Biochemist: A leucine stands out at the centre of this helical site on flagellar FliJ from Roseobacteraceae, in a nonpolar strip bordered by charges.

The target is: MSRKQLKDLHIVSQLRFLQEYAKISSILREEAQIREQLMRLEQKSLQVDAPTDAIQTMSLVGADILWQSWVSRSRRQLNMELAQVLARKSDAIAGFRKAFGKRKAVEQMLQLEKDDRKKHQMRKFYDRLMSGN

The starting nanobody, numbered sequentially along its chain, is: QVQLQESGGGLVQAGGSLRLSCAASGTTSGIKAMGWYRQAPGKEREFVAAILASGNTDYADSVKGRFTISRDNAKNTVYLQMNSLKPEDTAVYYCAVAKPIPGTNFLQLYWGQGTQVTVSS

Predicted starting complex, target first:
Amino acid sequence: MSRKQLKDLHIVSQLRFLQEYAKISSILREEAQIREQLMRLEQKSLQVDAPTDAIQTMSLVGADILWQSWVSRSRRQLNMELAQVLARKSDAIAGFRKAFGKRKAVEQMLQLEKDDRKKHQMRKFYDRLMSGN
Amino acid sequence: QVQLQESGGGLVQAGGSLRLSCAASGTTSGIKAMGWYRQAPGKEREFVAAILASGNTDYADSVKGRFTISRDNAKNTVYLQMNSLKPEDTAVYYCAVAKPIPGTNFLQLYWGQGTQVTVSS
């Protein structure tokens, strides 16, 4: 493969890597947002003030049942969304690793080609030095 | 900054054709590649095709043989000829240019606003 072909392959591998990097970055932000919402939901569910008398206790029983039902539905919805995001994350990690590996391989091939050019230049210099002319 | 202007999107029946164009203006020096990405509703943005400064092209497997990328002799306009369109090609198509990040070997992408392509069955 020529040096020009390797340079073009490097550009292509970078374009594919940038797509995969942007994809995984977007998914990580979605995951963090869902996990933050779950954390806030759990904090709200734990911060109910205790009633101080029987009338407050009776008036809060219906609200507490409705509140716990809302928390349960909200948690189930967020967990479903998180599971969907985690599945996409798993696929995106695989694509990212593949794109990163391809870009890395091309970078290594460019380094080897560069090293071979330096060895050839030194061999030419040595051959000229040893020449009778 | 690079500024990108897309055109040519629209509604077409399956099996039809569309030609997208994208003109780059502003700071266009150092462009290493121009191309197209697409994003369908509820999906991640994906690579479609690119043409390199060398003239070499690269295509996603899903569009090989159906789509052709080309560049105007004026250098800063890229076209995407889309033939044999399928409903799964429905997406917003984004023009992109790749330029080096100063002081690094990495590329950065600049995006257009997108043009809608809808393929009805």

Structural biologist: That is target Leu15, whose backbone accepts a hydrogen bond from binder Tyr37. All structures and binding outcomes here are computed, and would need confirming by experiment.

Biochemist: The first round is Leu52Asp/Phe106Asp. Binder Leu52, in CDR2, rests against target Asp8, Ile11 and Val12, and binder Phe106, in CDR3, against target Arg103. What happens?

Structural biologist: The pair is predicted to impair binding, with no reliable placement on the target. Aspartate at 52 may be repelled by target Asp8, but either substitution could be responsible.

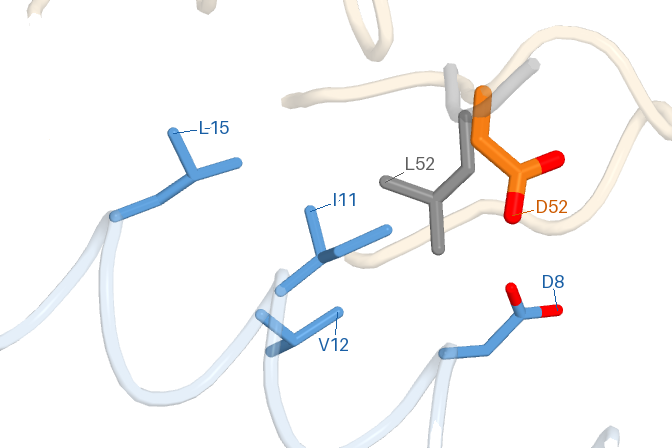
Leu52Asp overlaid on the earlier pose, with the old side chain gray, the new one orange, and target Asp8, Ile11, Val12 and Leu15 blue. Each close-up shows one of several predicted models, with close polar atoms joined by dashes; the text follows the consensus of the predictions, so the two can differ.

Biochemist: What about Leu107Tyr? This CDR3 leucine contacts target Ile11 and Gln14, and its backbone hydrogen-bonds to that glutamine.

Structural biologist: It is a poorer predicted binder than the start, and its pose is uncertain. The larger ring may not fit against the helix.

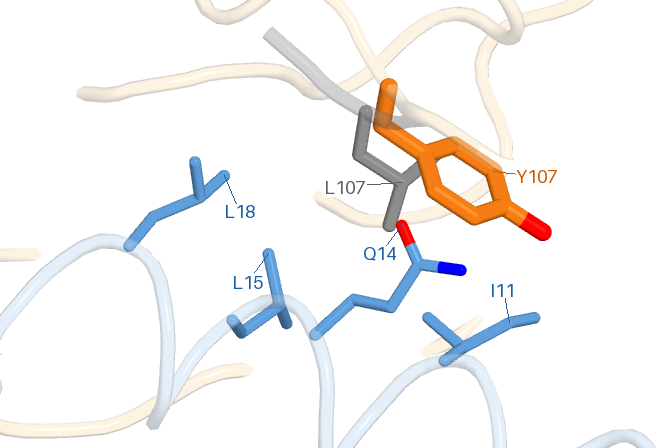
Leu107Tyr beside target Ile11, Gln14, Leu15 and Leu18.

Biochemist: And Leu52Lys/Asn56Tyr/Leu107Tyr? That replaces both of those binder leucines, plus CDR2's Asn56, which hydrogen-bonds to target Asp8.

Structural biologist: That is a large predicted loss, with no dependable pose. It fares worse than Leu107Tyr alone, suggesting that one or both CDR2 substitutions add harm. The starting design stays.

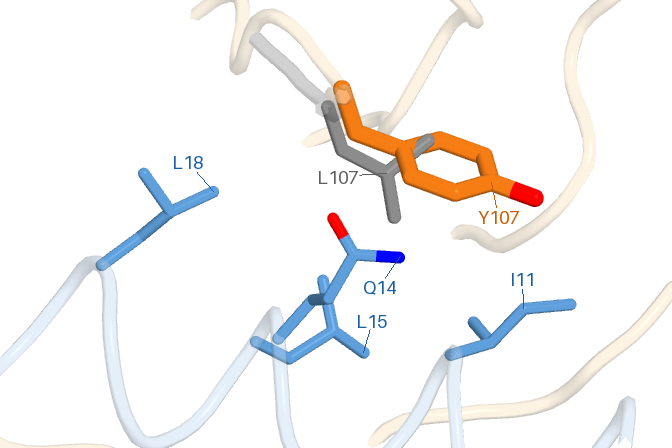
Leu107Tyr overlaid on the earlier pose, with target Ile11, Gln14, Leu15 and Leu18.

Biochemist: How does Phe106Tyr fare, adding a hydroxyl to the ring against target Arg103?

Structural biologist: It is expected to help, and becomes the best design so far. The ring keeps its contact and also meets target Glu107, donating a hydrogen bond that probably explains the gain.

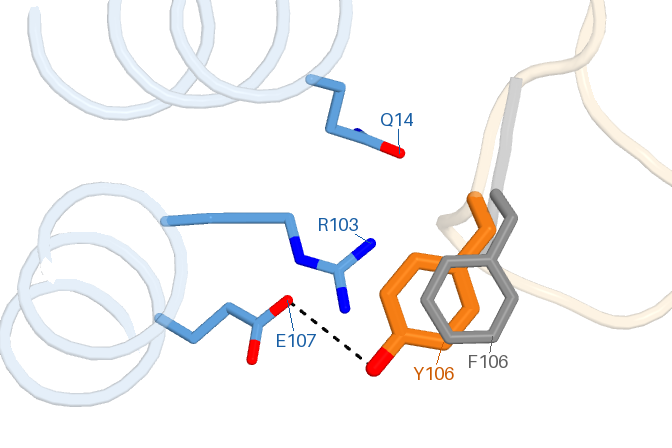
Phe106Tyr with target Gln14, Arg103 and Glu107.

Biochemist: On that background, what does Lys32Glu do? This CDR1 lysine lies against target Ile11.

Structural biologist: Predicted binding is essentially unchanged, so the substitution is not kept. Glutamate touches the same isoleucine, a contact apparently indifferent to the sign of the charge.

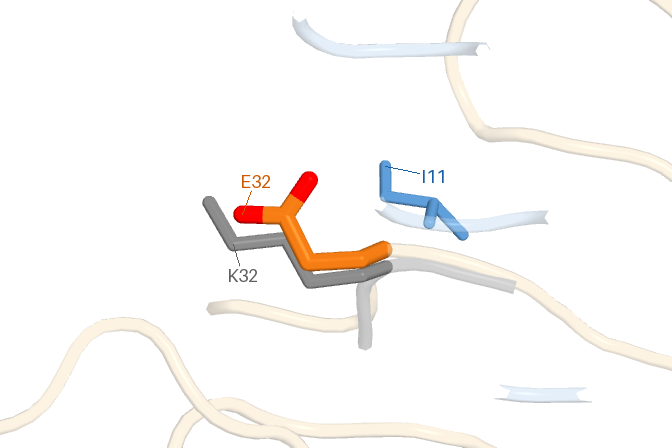
Lys32Glu next to target Ile11.

Biochemist: What of Lys32Glu/Leu52Arg, which also replaces the leucine touching target Asp8, Ile11 and Val12?

Structural biologist: This is a better predicted binder, and both substitutions carry forward. Binder Glu32 stays on target Ile11, while binder Arg52 forms a salt bridge with target Asp8 and leans on Leu15. The pose shifts: binder Ala33 meets target Leu15, and binder Tyr37 trades its hydrogen bond for packing against target Gln19 and Ala22. Binder Phe47 leaves target Arg16, and binder Glu44 escapes the like charge of target Glu30. Since Lys32Glu alone changes little, arginine probably drives the gain, perhaps with the glutamate's help. Its long chain can cross nonpolar surface to reach an acid.

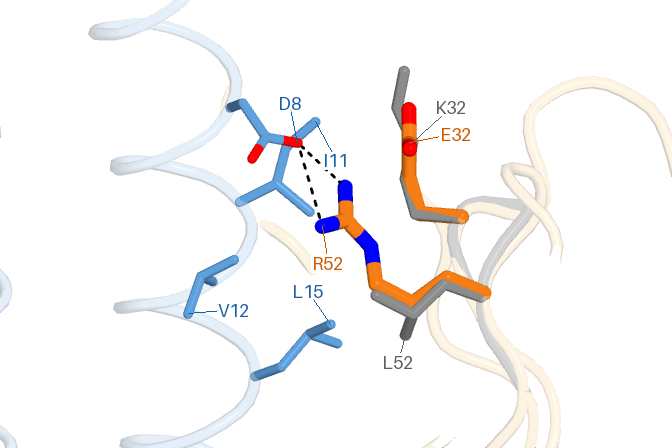
Leu52Arg and Lys32Glu, with the old binder overlaid on the new pose, near target Asp8, Ile11, Val12 and Leu15.

Biochemist: Next is Ala33Ile/Arg52Val/Tyr106His. The old residues contact target Leu15, Asp8 with Leu15, and Glu107, respectively. What follows?

Structural biologist: Together they are expected to reduce affinity sharply, and no clear binding arrangement emerges. Valine cannot keep the salt bridge and isoleucine may crowd the helix, but the effects cannot be separated.

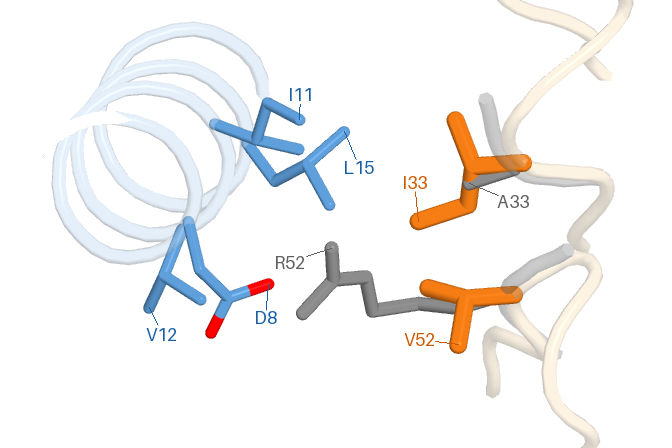
Arg52Val and Ala33Ile overlaid on the earlier pose, with target Asp8, Ile11, Val12 and Leu15.

Biochemist: And Glu32Ala, shortening the side chain on target Ile11?

Structural biologist: A large predicted loss. Alanine still touches that isoleucine, binder Arg52 gains target Val12, and binder Leu107 loses target Leu15. These small changes do not readily explain such a drop.

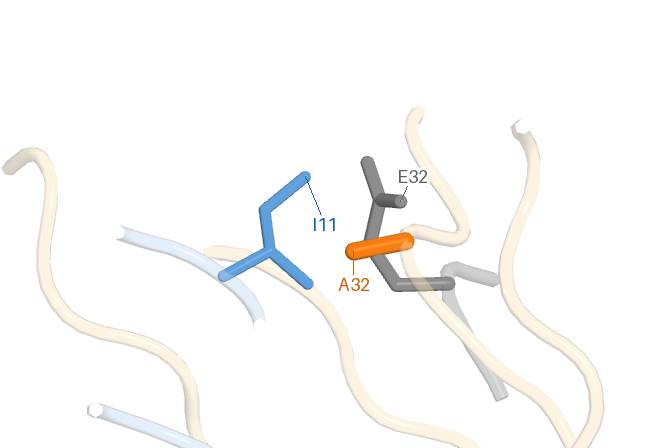
Glu32Ala next to target Ile11.

Biochemist: In CDR3, Asn105 hydrogen-bonds through its backbone to target Gln14. What does Asn105Tyr give?

Structural biologist: It is predicted to impair binding severely, leaving the new contacts uncertain. A bulky ring may keep the loop from settling against the helix.

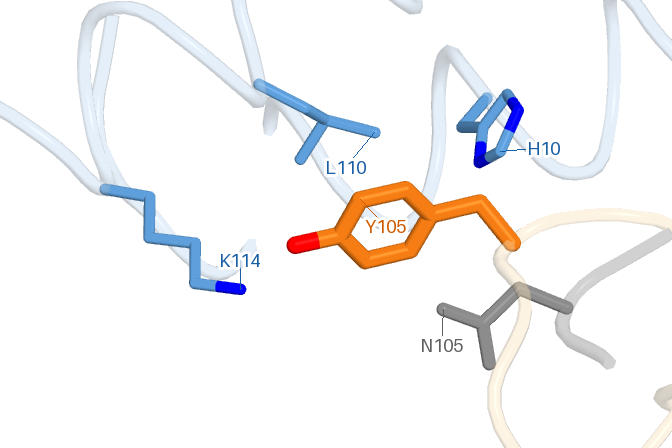
Asn105Tyr with target His10, Leu110 and Lys114.

Biochemist: How about Tyr106Gln, replacing the ring that touches and hydrogen-bonds to target Glu107?

Structural biologist: It is expected to hurt badly. Glutamine keeps a hydrogen bond to that acid but loses the packing, so the bond alone seems insufficient.

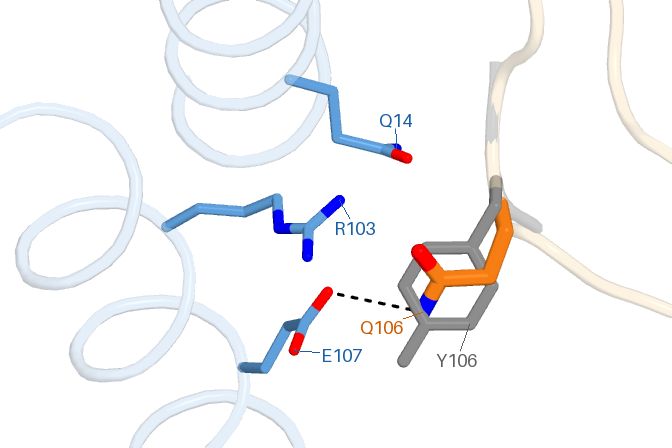
Tyr106Gln with target Gln14, Arg103 and Glu107.

Biochemist: Then comes Ser54Asn/Asn105Ser/Tyr106Arg. In CDR2, Ser54 now has no stable partner, while the other two bond to target Gln14 and Glu107. How does it compare?

Structural biologist: It is predicted to improve binding, and becomes the best design so far. Binder Arg106 makes a salt bridge with target Glu107 and lies against target Arg103 despite their like charges. Binder Ser105 keeps the backbone bond, binder Asn54 only grazes target Asp8, and binder Arg52 adds contact with target Ile11. The new salt bridge is a plausible cause, though no variant isolates it.

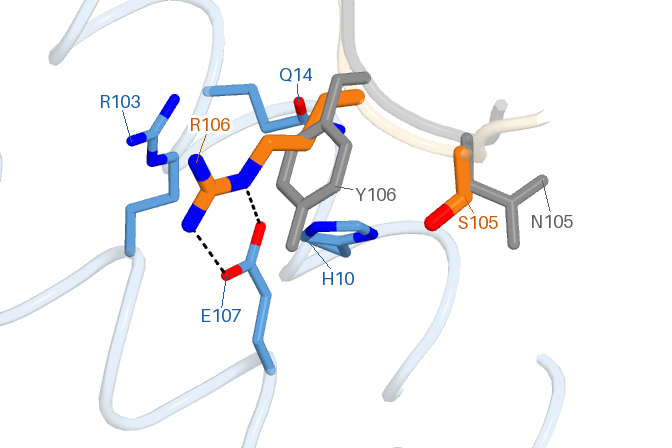
Tyr106Arg and Asn105Ser with target His10, Gln14, Arg103 and Glu107.

Biochemist: What about Asp58Glu/Arg106Pro/Leu109Ile? Besides that arginine, it changes CDR2's salt bridge partner for target Arg16 and a CDR3 leucine on target Leu18.

Structural biologist: The result is a much poorer predicted binder that cannot be placed reliably. Proline removes a charge and constrains the loop, although the conservative substitutions could also disturb the fit.

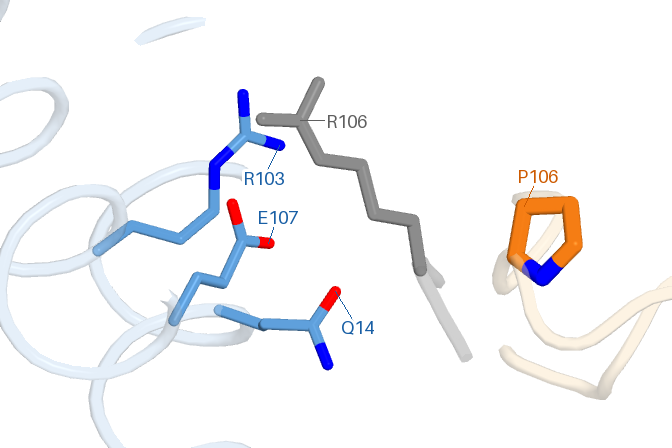
Arg106Pro overlaid on the earlier pose, with target Gln14, Arg103 and Glu107.

Biochemist: And Ala33Gln/Leu109Pro, where the old side chains meet target Leu15 and Leu18, respectively?

Structural biologist: The predicted loss is large, and the pose is unresolved. Glutamine may be too big and polar for its spot, and proline may distort CDR3.

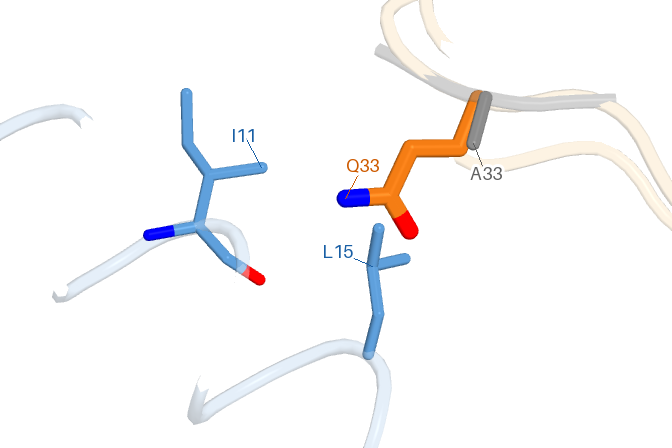
Ala33Gln overlaid on the earlier pose, with target Ile11 and Leu15.

Biochemist: Ala98Ser/Ser105Tyr/Arg106Leu lies wholly in CDR3. The alanine brushes target Leu15 and Leu18, the serine bonds to target Gln14, and the arginine meets target Arg103 and Glu107. What is the outcome?

Structural biologist: It is expected to reduce affinity greatly, with no trustworthy pose. Tyrosine at 105 is already unfavorable alone, and leucine cannot form a salt bridge, so both may contribute.

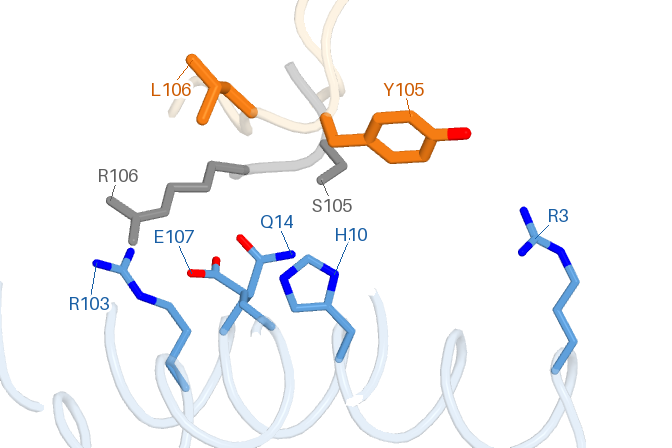
Ser105Tyr and Arg106Leu overlaid on the earlier pose, with target Arg3, His10, Gln14, Arg103 and Glu107.

Biochemist: What does Leu107Ile do? This binder leucine now sits against target Gln14 and Leu15, keeping its backbone bond to the glutamine.

Structural biologist: It is predicted to impair binding heavily, and its contacts cannot be assigned. With tyrosine also losing here, shape seems to matter: branching next to the backbone may upset both packing and the hydrogen bond.

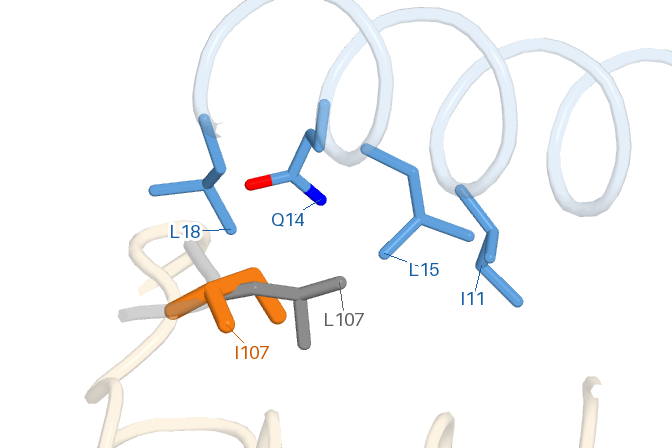
Leu107Ile overlaid on the earlier pose, with target Ile11, Gln14, Leu15 and Leu18.

Biochemist: Which design is best overall?

Structural biologist: The one carrying Lys32Glu/Leu52Arg/Ser54Asn/Asn105Ser/Phe106Arg, a far better predicted binder than the start, with a confidently modelled interface.

Its sequence is: QVQLQESGGGLVQAGGSLRLSCAASGTTSGIEAMGWYRQAPGKEREFVAAIRANGNTDYADSVKGRFTISRDNAKNTVYLQMNSLKPEDTAVYYCAVAKPIPGTSRLQLYWGQGTQVTVSS

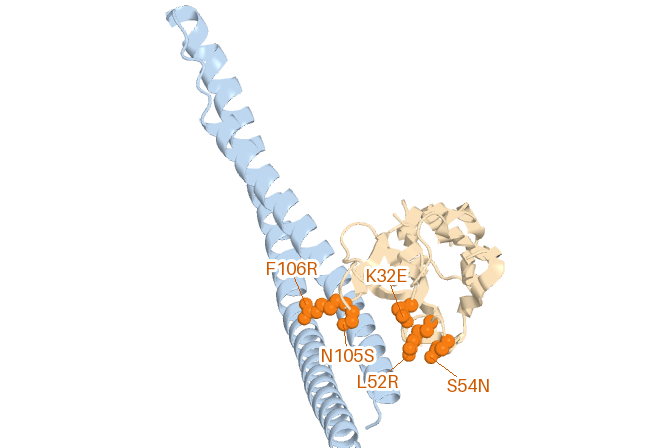
The final complex, with the target pale blue, the binder pale orange, and side chains differing from the start as orange spheres.

Biochemist: So what does this target want from a binder?

Structural biologist: The predictions favor close packing along target Ile11, Leu15 and Leu18, flanked by salt bridges. The binder covers that strip with Glu32, a small Ala33, and leucines at 107 and 109. Its arginines at 52 and 106 combine packing with pairing to target Asp8 and Glu107, while its Asp58 and Glu44 pair with target Arg16 and Arg88. Its backbone at 105 and 107 holds target Gln14, and its framework aromatics, never varied here, cover target Gln19 and Ala22.

In the binder, the predictions argue against tyrosine at 105 or 107, isoleucine at 107, glutamine at 106, and alanine at 32 alongside Arg52. Prolines at 106 or 109 and larger residues at 33 also look risky, though they appear only in combinations.